Design review: a nanobody against an OB-fold protein from Strongyloidea

The surface this nanobody covers is made mostly of loops, with contributions from strands and helices. It belongs to a RecQ-mediated genome instability protein 1 C-terminal OB-fold domain-containing protein from Strongyloidea, and the sequence here may be just one domain of it.

Target sequence: MDRFLELKIVLLADVLAKRKFWMLPKIVNVMGVCQVRGELTAKHGSWLLHIDVTDESIESQNCIVASQLLEKLLGFSVRQCEVLSREKNMYELSRCKERAMEVMKSFQRLDLVLSMEIHSQKEKLPLIVKVLSLYEALAAC

Starting nanobody: EVQLVESGGGVVQPGGSLRLSCVASRITYDLYVMAWYRQTPGNQRDWLATIYRVGYIRYADSVKGRFTVSRDNAKNTVYLQMNSLRPEDTALYYCRDIRNNYWGQGTLVTVSS

The predicted pose of the binder on its target:
Amino acid sequence: MDRFLELKIVLLADVLAKRKFWMLPKIVNVMGVCQVRGELTAKHGSWLLHIDVTDESIESQNCIVASQLLEKLLGFSVRQCEVLSREKNMYELSRCKERAMEVMKSFQRLDLVLSMEIHSQKEKLPLIVKVLSLYEALAAC
Amino acid sequence: EVQLVESGGGVVQPGGSLRLSCVASRITYDLYVMAWYRQTPGNQRDWLATIYRVGYIRYADSVKGRFTVSRDNAKNTVYLQMNSLRPEDTALYYCRDIRNNYWGQGTLVTVSS
Repeated sequence: MDRFLELKIVLLADVLAKRKFWMLPKIVNVMGVCQVRGELTAKHGSWLLHIDVTDESIESQNCIVASQLLEKLLGFSVRQCEVLSREKNMYELSRCKERAMEVMKSFQRLDLVLSMEIHSQKEKLPLIVKVLSLYEALAAC
Repeated sequence: EVQLVESGGGVVQPGGSLRLSCVASRITYDLYVMAWYRQTPGNQRDWLATIYRVGYIRYADSVKGRFTVSRDNAKNTVYLQMNSLRPEDTALYYCRDIRNNYWGQGTLVTVSS
């Protein structure tokens, strides 16, 4: 199935070695195994989640999941959770926590294609902006 | 606890072929994303090829066209077919489960004239 080649999956270490020559950030596709580092938190009204990604070229690369992607996956924003907390709606908060656990577990799936925004500054962590299963990624080609 | 066991290494003349096998010690173990590497003394392990559960395969440029990776789900085994071997291919060959970061013990391939 030649659609796999159209995904242009790159080795993460190769991209990280080349980024110092880039004039603008680039989005690349990586296939790897994810391990959630710590827990989902909130900072400045945005979601924060760290994920360590392993591929053939790198044993572990810490990445950040974009808040907009997390809002899409979760189905709720930080602000919505804050409103539920102020209203003391413990039932809905419990459901939000359950959904958050499902989303974090979903990153442990094999067959994920991760679209990462990579910046030329080496101190900036790769930003995961899109996650699809390999099946979903191939269907979108 | 699962062990990956490589086999099929040996001594072969230049131009020859070998097929390496990698099998998990437990038959129920799922070989989702498996890769082959090799290592020469004093060097880091070099990635050679990866086979994904859905059948997609990636090769390093250095072995593309000469090496082929495959899997046999009935035997829970991944293979590395090495053709047109050269002295530079002499190395200890490892399989790796990328998901769990498990490595086999390696199997030695020696290509000598």

Nothing here is measured in a lab: every structure and every effect comes from computation. Residues are numbered sequentially along each chain, without an antibody numbering scheme. Each round mutates the parent, meaning the best design so far. The starting nanobody has no reliable modelled position on the target.

Round 1. R96Q replaces a positively charged arginine in the binder's CDR3 with a neutral amide. With the parent unplaced, R96 has no known partners. Against the parent, R96Q likely loses on predicted binding. The variant is also unplaced, so no contact explains the loss.

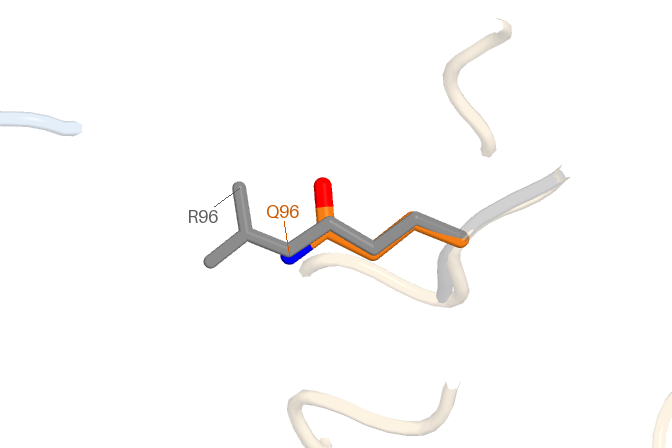
R96Q, with the old binder laid onto the new pose and no target residue near enough to draw; close-ups show the old side chain in gray, the new one in orange and target residues in blue. Throughout, dashed lines are the polar contacts of just the one model drawn; a bond that most other predictions lack is treated as absent in the text.

Round 2. Two mutations are made to the binder, T50N in CDR2 and N101E in CDR3, and neither old residue has contacts that can be assigned. The predicted outcome for binding is a decline. The complex remains uncertain, and the cost cannot be divided between the new amide and the new negative charge.

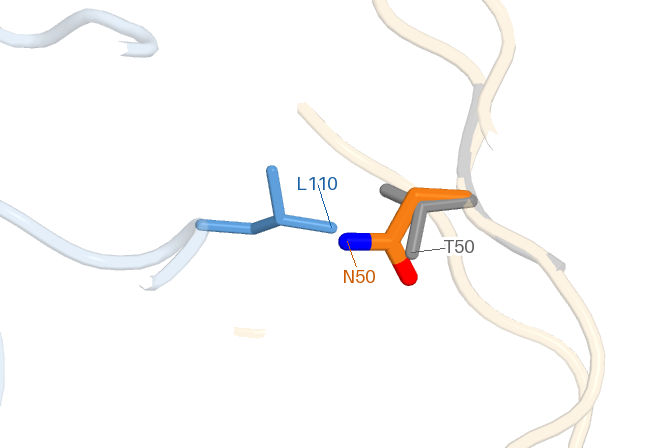
T50N with target L110, the old binder laid onto the new pose.

Round 3. I57E adds an acid to CDR2 and R99Q removes a positive charge from CDR3, again at positions with no established partners. With this pair, the binder is expected to bind about as well as before, and the parent stays. A tie between two unplaced designs says little about what either position needs.

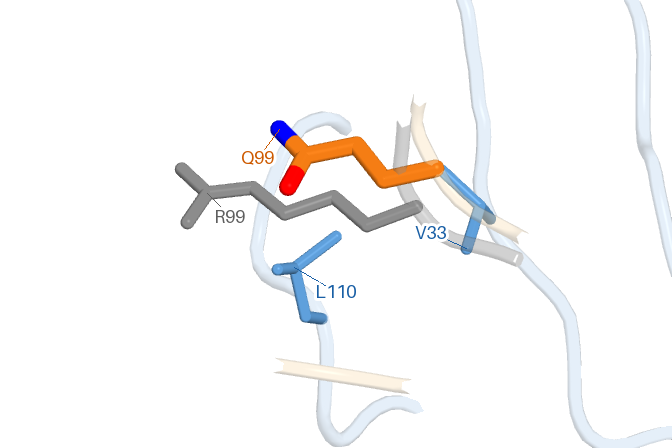
R99Q with target V33 and L110.

Round 4. Y32L trades an aromatic ring in CDR1 for an aliphatic side chain, while T50R puts a long, charged residue in CDR2. What the old residues touch is unknown. Given both mutations, predicted binding drops. There is still no dependable geometry to interpret, and neither mutation can be singled out.

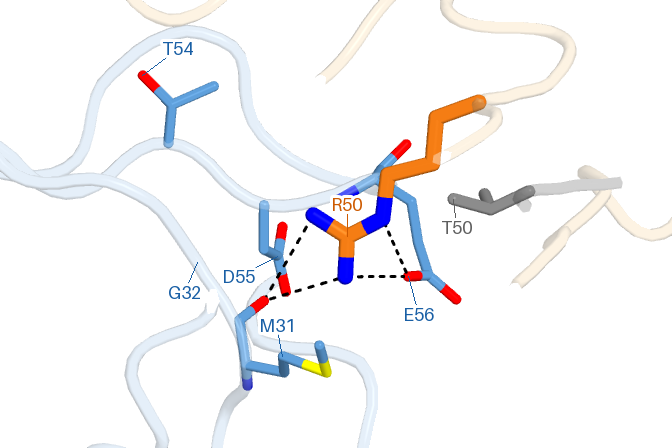
T50R with target M31, G32, T54, D55 and E56.

Round 5. I57P restricts the CDR2 backbone, and I98L moves the branch point of a CDR3 side chain. Neither isoleucine has a defined contact. Against the parent, the pair likely wins on predicted binding by a wide margin, and both mutations are carried forward. The binder now takes a definite position, with its L98 resting against target D55 and E56 and its P57 grazing target F4. Proline may steady the loop, and leucine may fit the target's acidic loop better than isoleucine, but neither is tested alone.

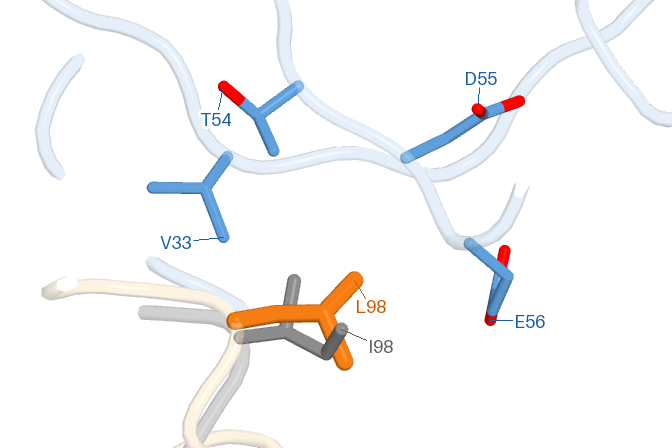
I98L with target V33, T54, D55 and E56.

Round 6. The next mutation is R99M in CDR3, where the arginine lies against target L110. The predicted outcome for binding is a decline. Methionine lies against L110 too, so the contacts do not explain the difference. Arginine's charge or polar tip may contribute something, although round 3, with two mutations and no settled complex, cannot confirm it.

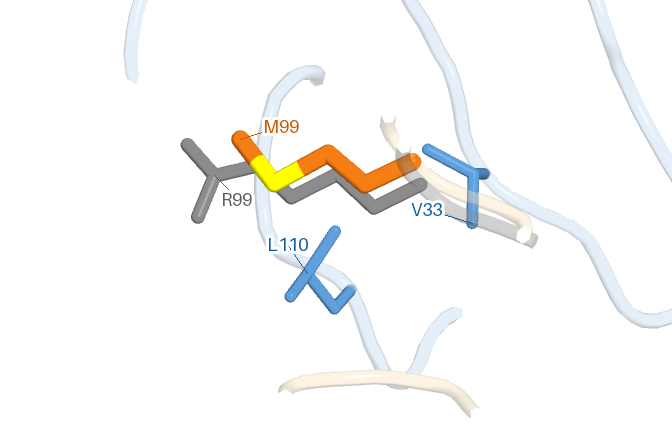
R99M with target V33 and L110.

Round 7. R96N shortens and neutralizes a binder residue that lightly brushes target T54, D55 and E56. With this mutation, the binder ends up binding far worse in the prediction, and it can no longer be placed reliably. Light contact evidently need not mean a minor role. A positive charge beside this acidic loop is a plausible requirement, which would also fit the loss with glutamine in round 1.

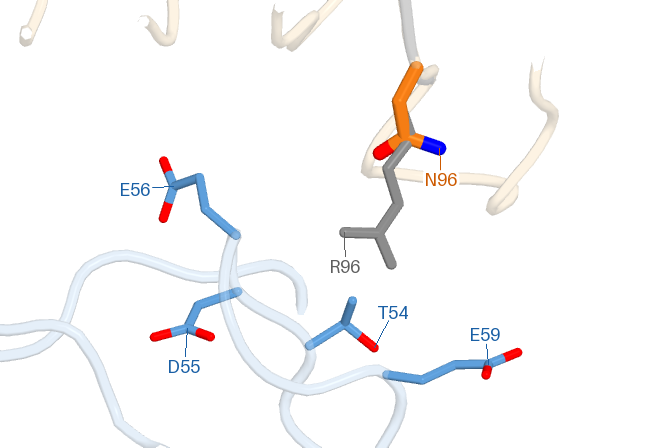
R96N with target T54, D55, E56 and E59, the variant laid onto the parent's pose.

Round 8. L98Y puts a large aromatic side chain where the binder's leucine sits against target D55 and E56. Predicted binding, given L98Y, drops sharply. The variant has no settled position from which to read contacts. A rigid ring may simply be too bulky for the space beside the target loop.

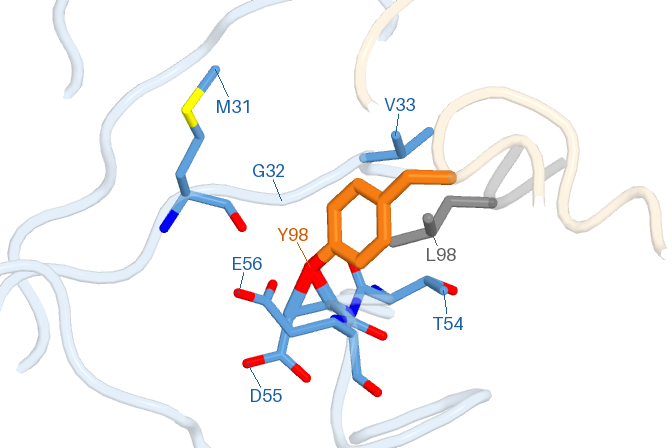
L98Y with target M31, G32, V33, T54, D55 and E56.

Round 9. R58H alters a CDR2 arginine that lies along target F4 and I9 and forms a salt bridge with target E56. Against the parent, R58H likely loses heavily on predicted binding, and the modelled complex becomes unreliable. Arginine can cover hydrophobic residues with its long stem while its tip pairs with an acid. Histidine, shorter and mostly uncharged, probably cannot do both.

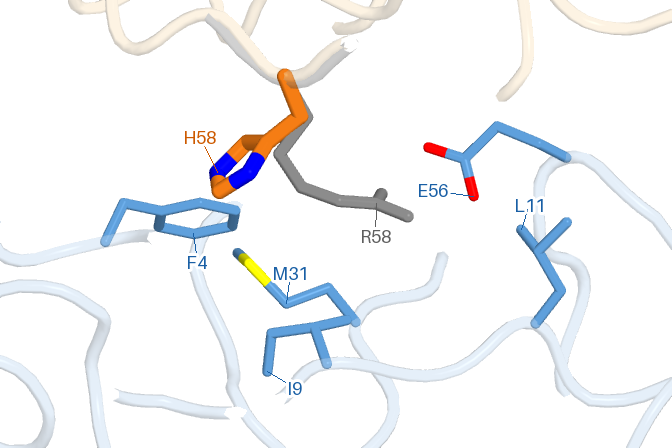
R58H with target F4, I9, L11, M31 and E56, the variant laid onto the parent's pose.

Round 10. R96F places a hydrophobic ring at the binder position that skims target T54, D55 and E56. The predicted outcome for binding is a steep decline, with no trustworthy placement. Phenylalanine keeps much of arginine's bulk, so size alone seems insufficient. All three replacements tried here remove the positive charge, and all fare worse.

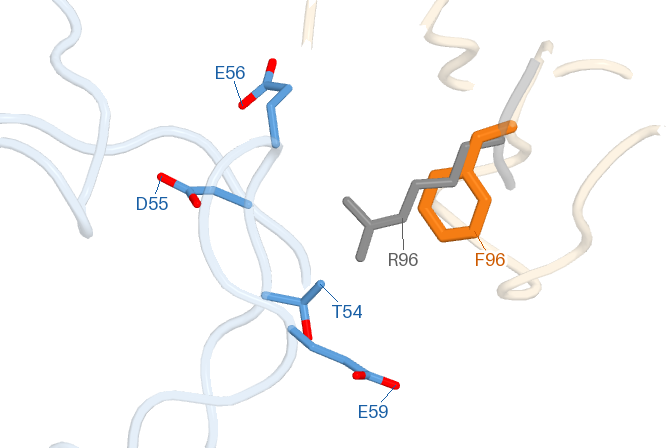
R96F with target T54, D55, E56 and E59.

Round 11. V54G removes a CDR2 side chain that only just reaches target L134. As for this mutation, the binder is expected to bind about as well as before, and the parent keeps its valine. Glycine makes no consistent contact with the target, which suggests that the valine's light touch contributes little.

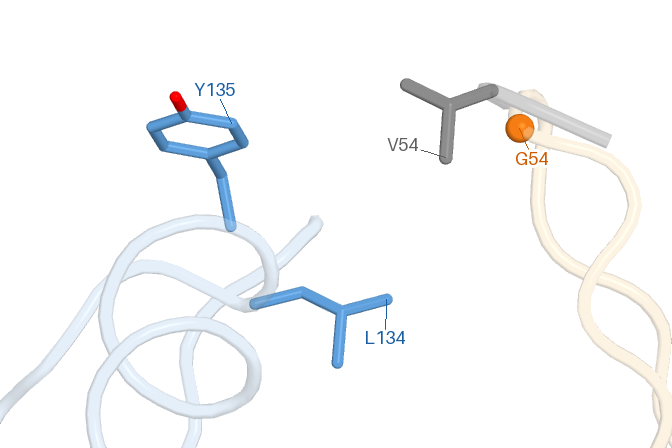
V54G with target L134 and Y135.

Round 12. L98R brings a positive charge to the binder position that rests on target D55 and E56. Given L98R, predicted binding falls a long way, and the binder loses its defined position. Nearby acids do not guarantee that arginine will help. Together with tyrosine in round 8, this suggests a snug space suited to a compact, nonpolar side chain.

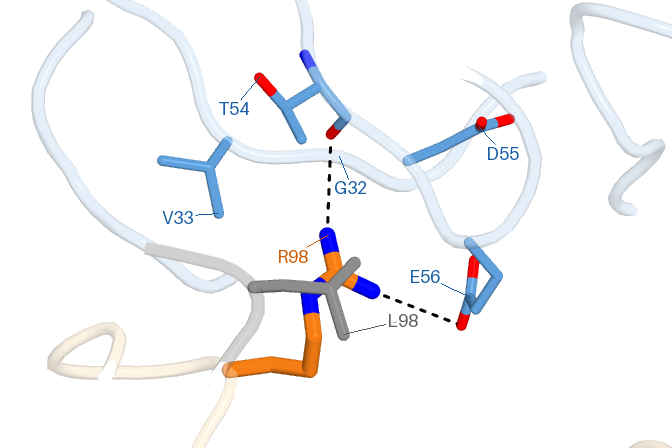
L98R with target G32, V33, T54, D55 and E56.

Round 13. Y56R replaces a CDR2 tyrosine that leans on target L134, in a helix. Against the parent, Y56R likely loses on predicted binding by a large margin. No dependable complex remains. The probable cause is that a flat ring covers this hydrophobic surface better than a flexible, charged side chain.

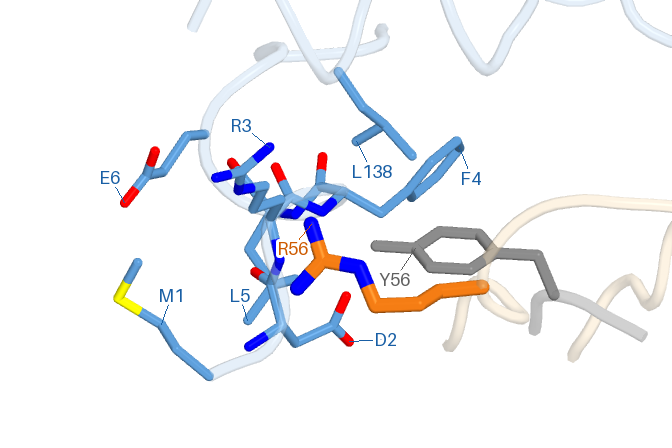
Y56R with target M1 through E6 and L138, the variant laid onto the parent's pose.

Round 14. V54Q puts a longer, polar side chain in place of the binder valine that grazes target L134. The predicted outcome for binding is an improvement, and Q54 joins the parent. Glutamine makes light contact with both L134 and target D111. Since glycine ties with valine, the gain may come from extra reach toward a polar neighbor, though no hydrogen bond is evident.

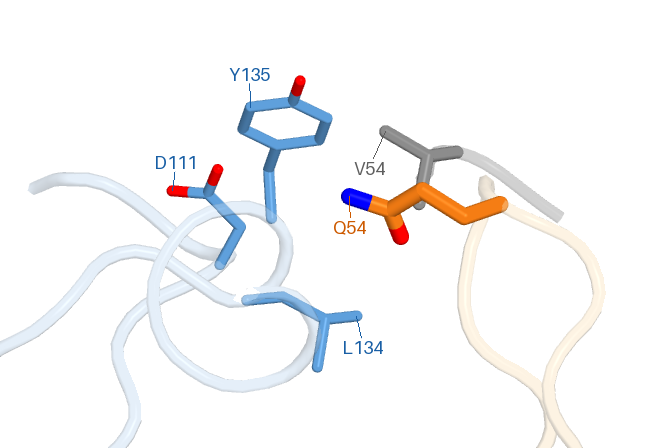
V54Q with target D111, L134 and Y135.

Round 15. T50D changes a CDR2 threonine that sits against target E56 and hydrogen-bonds to it. With T50D, the binder ends up binding far worse in the prediction, with no reliable placement. Aspartate gives up the hydroxyl donor and sets one acid beside another, so repulsion is likely. The losses with asparagine and arginine also fit a preference for threonine, but each came with a second mutation in an unplaced binder.

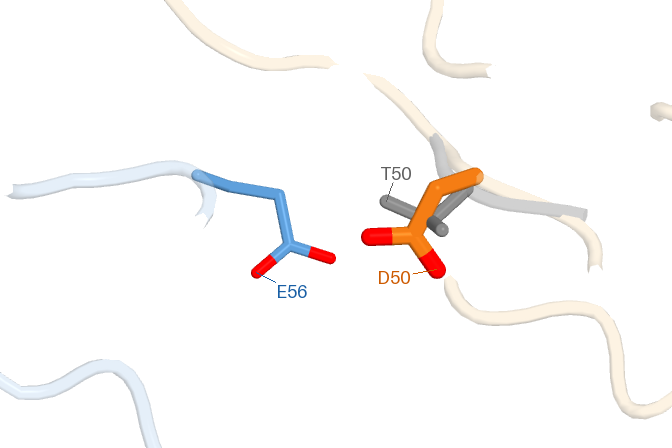
T50D with target E56, the variant laid onto the parent's pose.

Round 16. V33I adds one carbon to a CDR1 valine that has no consistent contact with the target. Given V33I, predicted binding rises, and the mutation is kept. The binder's I33 lightly touches the target's V33 and L110. The longer side chain may fill a small hydrophobic gap, though the contacts are faint.

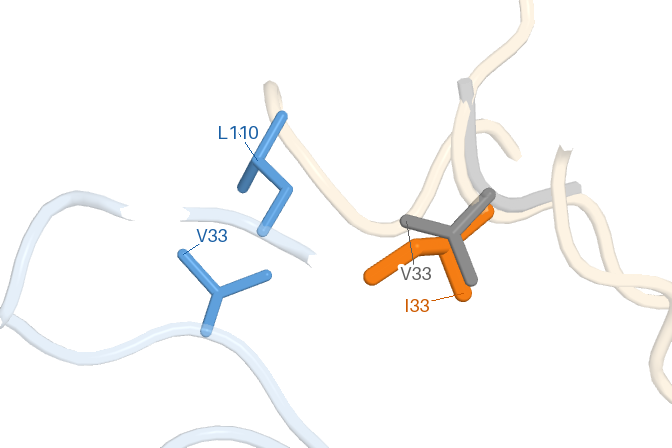
V33I with target V33 and L110.

The best design overall is the product of round 16. It carries V33I, V54Q, I57P and I98L, has a confidently modelled interface, and is predicted to bind far better than the start.

Final nanobody: EVQLVESGGGVVQPGGSLRLSCVASRITYDLYIMAWYRQTPGNQRDWLATIYRQGYPRYADSVKGRFTVSRDNAKNTVYLQMNSLRPEDTALYYCRDLRNNYWGQGTLVTVSS

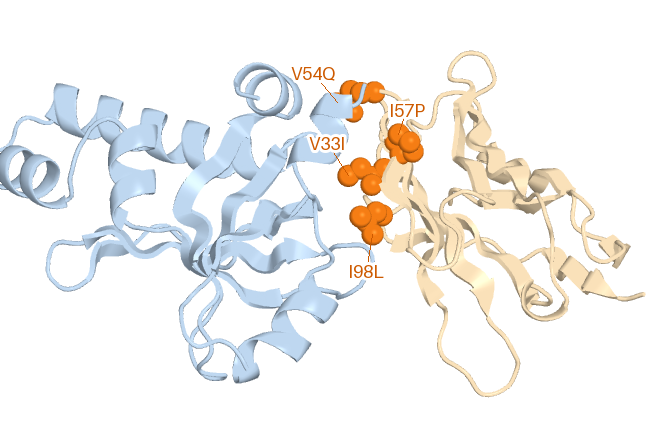
The whole final complex, with the target in pale blue, the binder in pale orange and side chains that differ from the start as orange spheres.

At the target's acidic loop, the predictions favor hydrogen-bond donors and well-placed positive charges. Target E56 is central: binder R58 forms a salt bridge with it, T50 hydrogen-bonds to it, and framework Y37 hydrogen-bonds to its backbone. Binder L98 rests on target D55 and E56, and framework W47 on target L11 and E56. In the final model, target E59 takes a salt bridge from binder R96 and a hydrogen bond from N101.

The hydrophobic surface alongside is covered largely by rings and long side chains. Binder Y56 lies on target M1, F4, L134 and L138, Y52 on target F4 and M31, R58 on target F4 and I9, and Q54 on target L134. Binder Y32 and R99 cover target L110. The roles of binder Y37, W47 and Y52 rest on the model alone, and Y32 and N101 are mutated only in pairs.

In the binder, the predictions favor arginine at 58, 96 and 99, threonine at 50, tyrosine at 56, and leucine at 98 together with proline at 57. They also reward a little more reach at the lighter contacts, with isoleucine at 33 and glutamine at 54. They disfavor removing those arginines, placing an acid beside target E56, exchanging the ring at 56 for a charge, and putting a larger side chain at 98, even one whose charge seems to complement the target.